The binder covers a helical surface of a rhomboid-family integral membrane protein from Euzebya. This surface is rich in alanine, with larger hydrophobic side chains and several charged ones, mostly arginine, around it. The binder is a helical miniprotein of 63 residues.

Target sequence: MTHPLLRRVRSLVNPIGPLDVRLATAWRRLIRRHPALDALAVNTTDLGSMYTVAGAAGLLAALGRRRDAADLAIVGTAAWFIGQESKRVFNRRRPFEADPALERLIKPPTGSSFPSGHATVAAAMATLMTRRSAGGRRWPWTAIAVWVPLTRIHVGVHYPGDTAAGAVLGWSIARSVERLVTTTRD

Starting binder: SEEKRRKRFFFFSAFLRYLEAYARGDDKLADEIARILRRFAKKNGDDEEGFIFFVIFEIFEEL

All structures and outcomes described here are computed predictions, and none has been measured. Each round makes one or two swaps in the template, meaning the best design so far.

## Round 1: F12S and F53H

The binder's Phe12, in helix 1, becomes serine, and its Phe53, in helix 3, becomes histidine. Neither has assignable contacts, since the starting design cannot be placed reliably on the target. Taken as a pair, the swaps are predicted to make binding less tight than the template's. The variant's placement is also uncertain, so contacts offer no explanation, and the starting design stays.

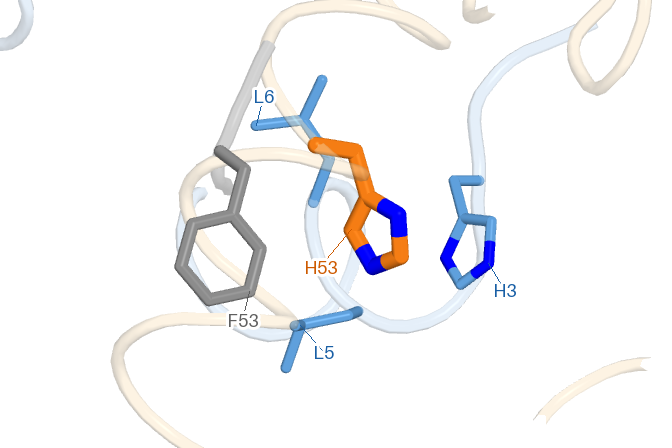
F53H near target His3, Leu5 and Leu6, with the old binder laid onto the new pose; close-ups show the old side chain in gray, the new one in orange and target residues in blue. Dashes in these pictures mark polar contacts in a single prediction; the description keeps to bonds found in a majority of the models.

## Round 2: L63I

The binder's last residue, Leu63, likewise without defined contacts, becomes isoleucine. In terms of modelled binding, L63I leaves the design about on par with the template. Ile63 rests against target Gly58, Ala61 and Ala62, but this conservative swap brings no evident advantage and is not kept.

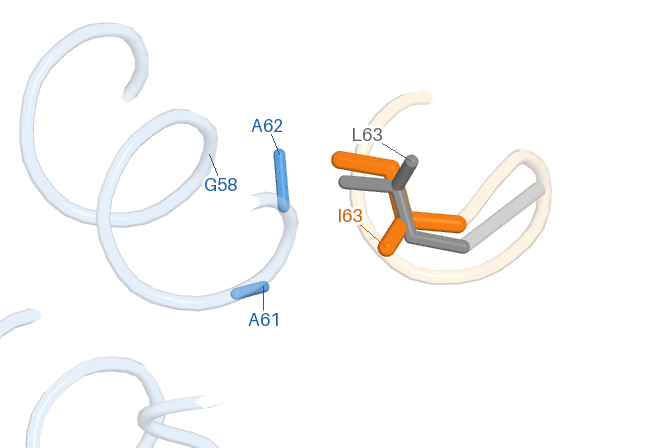
L63I with target Gly58, Ala61 and Ala62.

## Round 3: D27R

Asp27, in binder helix 2, has no reliably known partner and is swapped for arginine. The predicted affinity comes out ahead, and D27R enters the template. Arg27 lies near target Arg66, a like charge, so its contacts do not explain the gain.

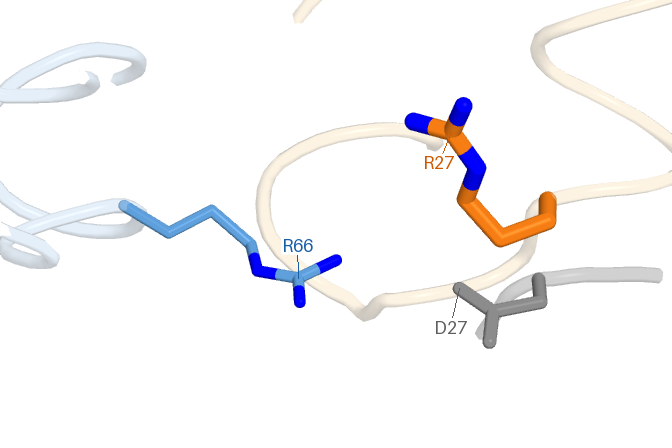
D27R with target Arg66.

## Round 4: A23W

Tryptophan replaces Ala23 of binder helix 1, which grazes target Arg66, Arg67, Ala70 and Arg185. The variant is expected to bind far less tightly than the template and is dropped. It has no dependable placement, probably because the helix runs too close to the target here to admit a larger side chain.

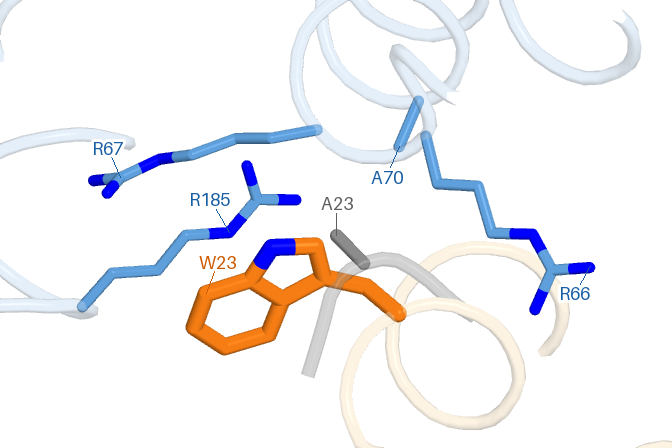
A23W with target Arg66, Arg67, Ala70 and Arg185.

## Round 5: F12M

The binder's Phe12, lying against target Thr77, Ala78 and Phe81, becomes methionine. In predicted binding, F12M makes the design superior to the template, and it is carried forward. Met12 meets target Trp80 and Phe81, while binder Ile52 gains contact with target Ala54. A slimmer side chain that remains hydrophobic may let both helices settle more closely.

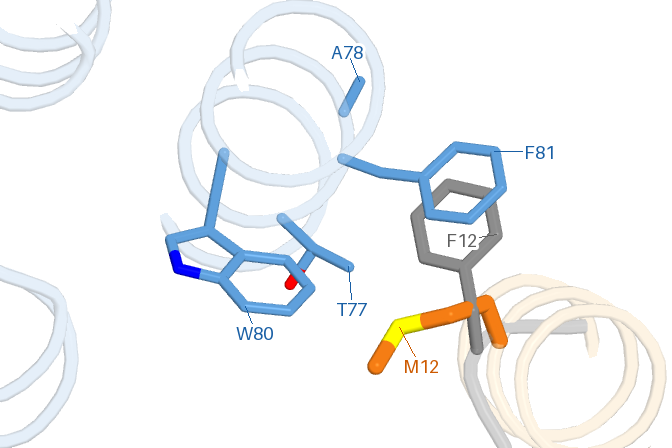
F12M with target Thr77, Ala78, Trp80 and Phe81.

## Round 6: R8M

Arg8 of binder helix 1 leans on target Trp80 and is swapped for methionine. The computed affinity falls far behind that of the template, which stays. Met8 makes no lasting contact, and binder Ile52 and Phe60 lose target Ala54 and Ala61, respectively. Arginine's flat, charged tip pairs well with aromatic rings and may help seat this template in a way a nonpolar side chain does not.

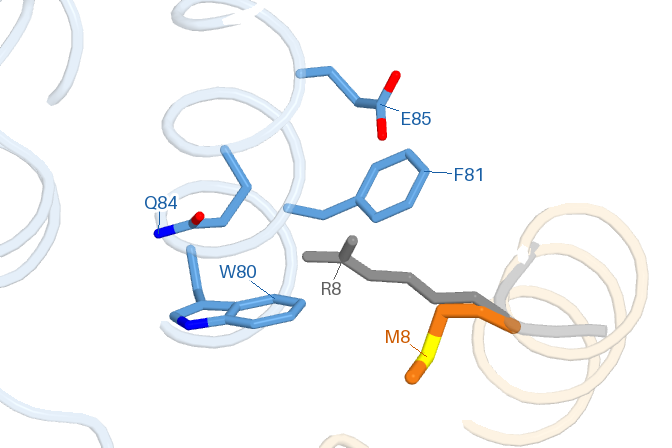
R8M with target Trp80, Phe81, Gln84 and Glu85.

## Round 7: A14Q and E20I

In binder helix 1, Ala14, which has no persistent target contact, becomes glutamine, and Glu20, which forms a salt bridge with target Arg185, becomes isoleucine. This variant is predicted to bind far less tightly than the template and is set aside. It can no longer be placed with confidence. Loss of the salt bridge is a plausible cause, although neither swap is tested alone.

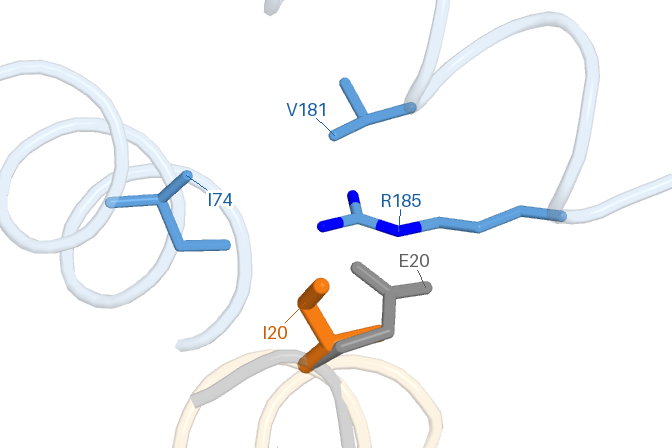
E20I with target Ile74, Val181 and Arg185, the variant laid onto the earlier design's pose.

## Round 8: F60I

Isoleucine replaces Phe60 of binder helix 3, which covers target Ala57, Ala61, Ala69, Ala70 and Ala73. In modelled binding, F60I is far inferior to the template, and it is discarded. No reliable pose remains. Alanines leave a shallow surface that a broad ring can probably span better than a shorter, branched side chain.

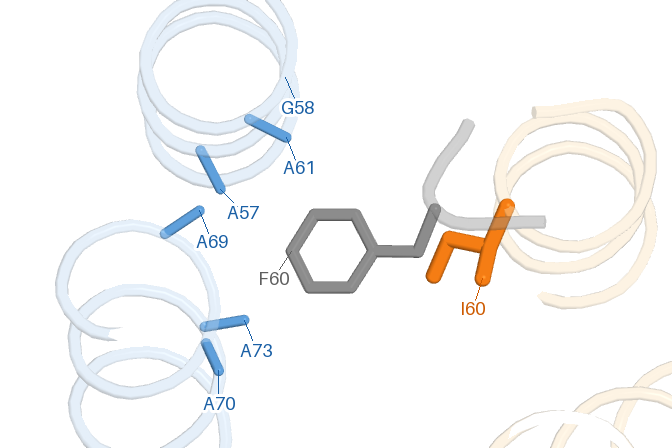
F60I with target Ala57, Gly58, Ala61, Ala69, Ala70 and Ala73, the variant laid onto the earlier design's pose.

## Round 9: I56M

Ile56 of binder helix 3 sits on target Ala54 and becomes methionine. The modelled affinity comes out behind, so the template is unchanged. Met56 keeps that contact and also reaches target Ala73, so lost contacts are not the reason. The more rigid isoleucine may simply fit better.

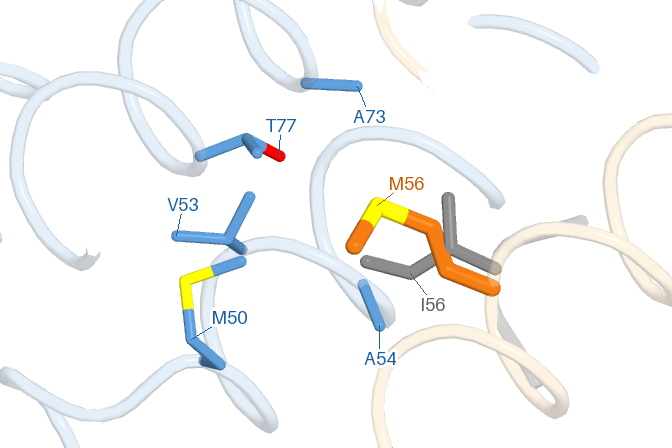
I56M with target Met50, Val53, Ala54, Ala73 and Thr77.

## Round 10: R8F and Y22V

The binder's Arg8, against target Trp80, becomes phenylalanine, and its Tyr22, against target Arg66, becomes valine. Together, these helix 1 swaps are expected to weaken binding greatly, and neither is kept. The variant has no trustworthy pose. Each swap removes a pairing of arginine with an aromatic ring, and either loss could be responsible.

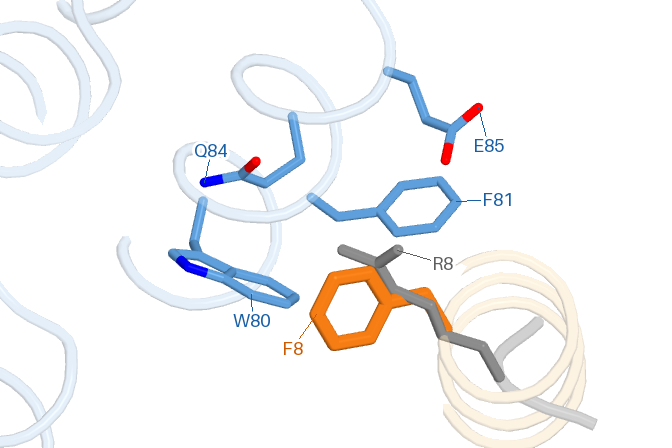
R8F with target Trp80, Phe81, Gln84 and Glu85.

## Round 11: F9V

Phe9 of binder helix 1, in contact with target Phe81, becomes valine. F9V leaves the computed binding far poorer than the template's and is rejected. The placement becomes uncertain, likely because valine is too short to replace the contact between the two phenylalanines.

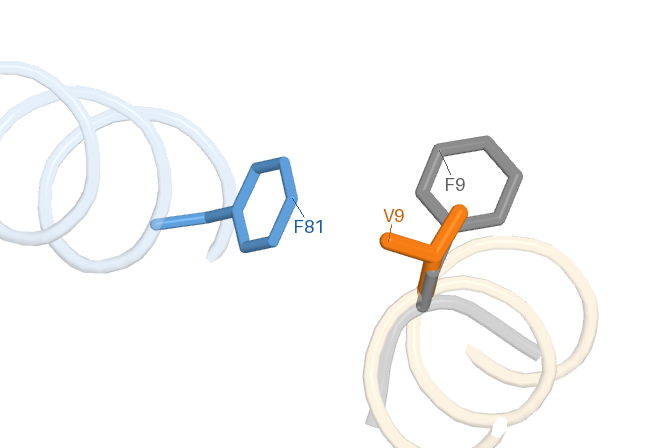
F9V with target Phe81.

## Round 12: R5H

Histidine replaces Arg5 of binder helix 1, which forms a salt bridge with target Glu85 and lies along target Arg88 despite their like charges. Set against the template, the predicted affinity comes out behind, and Arg5 stays. His5 only brushes those two residues. Being shorter and mostly neutral, it probably sustains neither the bridge nor the packing.

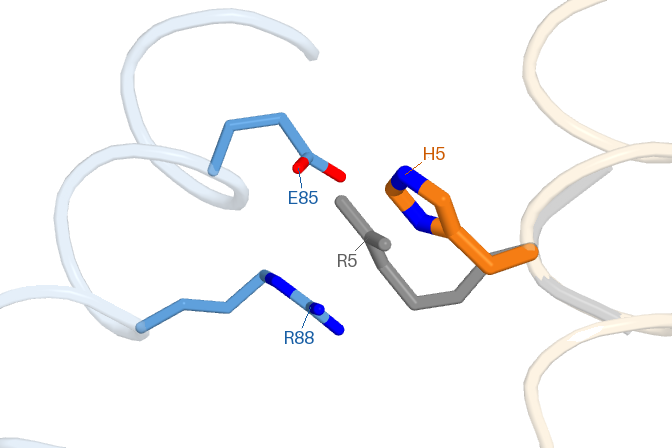
R5H with target Glu85 and Arg88.

## Round 13: M12I and Y22W

The binder's Met12, on target Trp80 and Phe81, becomes isoleucine, and its Tyr22, on target Arg66, becomes tryptophan. The variant is predicted to bind more tightly, and it becomes the template. Both positions keep their partners, with Ile12 adding target Thr77 and Trp22 adding target Ala70. Binder Phe60 and Leu63 lose target Ala61 and Ala62, respectively. Fuller packing along helix 1 may outweigh these losses, but neither swap can be credited separately.

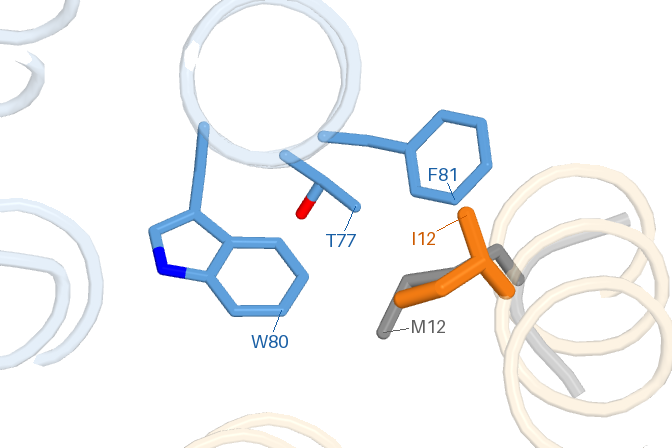
M12I with target Thr77, Trp80 and Phe81.

## Round 14: F60H

The binder's Phe60, now over target Ala57, Ala69, Ala70 and Ala73, becomes histidine. F60H is expected to make a far weaker binder than the template and is not adopted. The pose is again unresolved. Read with F60I, this suggests that the alanine patch needs a side chain that is both large and nonpolar.

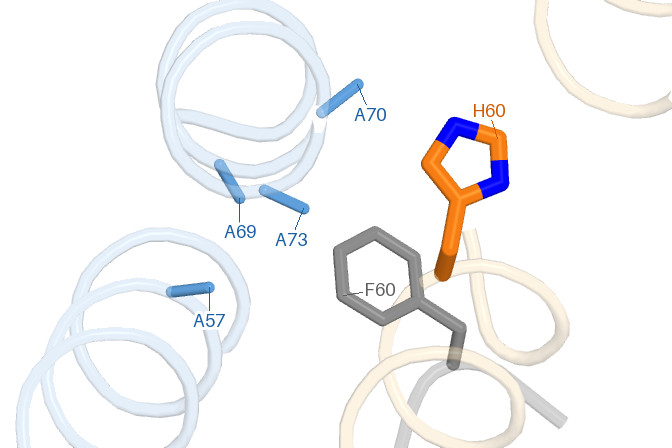
F60H with target Ala57, Ala69, Ala70 and Ala73.

## Round 15: F53A

Phe53 of binder helix 3, nestled against target Met50, Thr77 and Trp80, is cut back to alanine. The computed affinity comes out far behind, and the template stands. Ala53 has no stable contact, binder Arg8 and Ile12 lose target Trp80, and binder Phe51 takes over from Ile52 against target Tyr51. The ring at position 53 probably fills a space that keeps both helices seated.

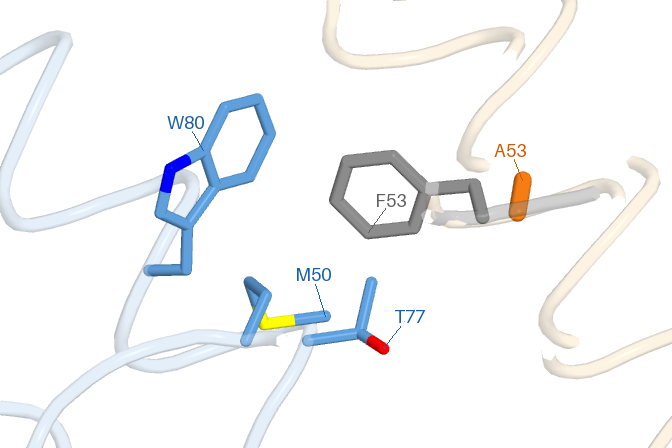
F53A with target Met50, Thr77 and Trp80.

## Round 16: F51Y and L63F

Phe51 of binder helix 3, with no steady partner, becomes tyrosine. The binder's Leu63, which touches target Ala61 and makes a backbone hydrogen bond to target Arg66, becomes phenylalanine. The variant is predicted to bind more tightly than the template, and both swaps are kept.

Phe63 retains those contacts and adds target Ala62, while binder Tyr51 only skims the target's own Tyr51. Binder Glu20 gains a salt bridge to target Arg67, and binder Trp22 gains contact with target Ala61 and a backbone hydrogen bond to Arg66. Binder Arg8 and Phe60 lose target Trp80 and Ala73, respectively. The terminal ring may seat this end more snugly, though the effects of the two swaps cannot be separated.

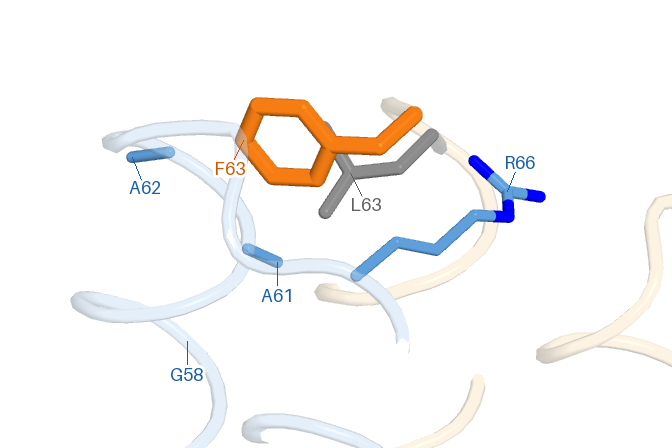
L63F with target Gly58, Ala61, Ala62 and Arg66.

## Round 17: A23N

The binder's Ala23, in light contact with target Arg66, Arg67 and Ala70, becomes asparagine. In terms of predicted binding, A23N is far inferior to the template, and it is dropped. Asn23 presses on target Ala70 and binder Arg8 reaches target Phe81, but binder Glu20 loses its bridge to target Arg67 and binder Ile52 leaves target Ala54. As with tryptophan, added bulk seems to dislodge the binder.

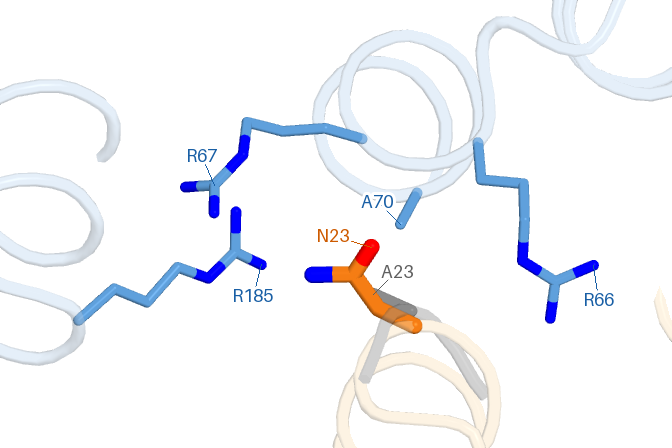
A23N with target Arg66, Arg67, Ala70 and Arg185.

## The resulting design

The best design is that of round 16, which differs from the start by F12I, Y22W, D27R, F51Y and L63F. It is predicted to bind far better than the starting design, and its interface is modelled with confidence.

Final binder: SEEKRRKRFFFISAFLRYLEAWARGDRKLADEIARILRRFAKKNGDDEEGYIFFVIFEIFEEF

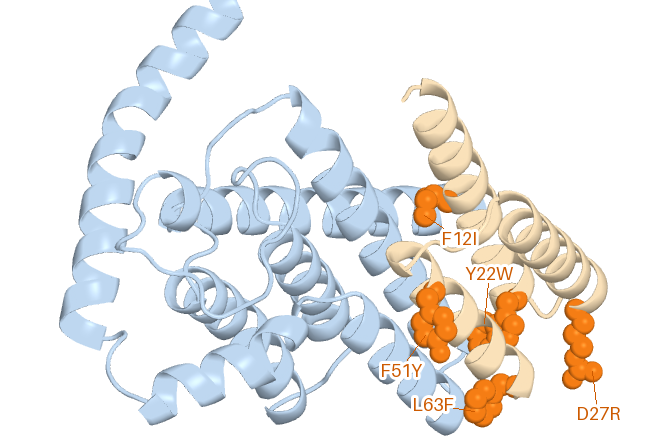
The final complex, with the target in pale blue, the binder in pale orange and side chains that differ from the start as orange spheres.

The predictions favor a hydrophobic face built from binder helices 1 and 3. On helix 1, it uses an aromatic Phe9 against target Phe81 and a medium-sized nonpolar residue at position 12 beside target Trp80 and Phe81. Binder Phe15, Leu16 and Leu19, never varied, cover target Ala73, Ile74 and Thr77. On helix 3, the favored residues are Phe53 against target Met50, Thr77 and Trp80, Ile56 alongside Ile52 on target Ala54, and Phe60 over the alanine patch. Large aromatics at binder positions 22 and 63 appear to suit the region around target Ala61 and Arg66, though each arrives with a second swap.

Among charged binder residues, the predictions favor arginine at positions 5, 8 and 27, for reasons the contacts only partly reveal, and probably Glu20 facing target Arg67 and Arg185. They disfavor shrinking the phenylalanines at binder positions 9, 53 and 60, making position 60 polar, putting methionine at position 56, or enlarging Ala23.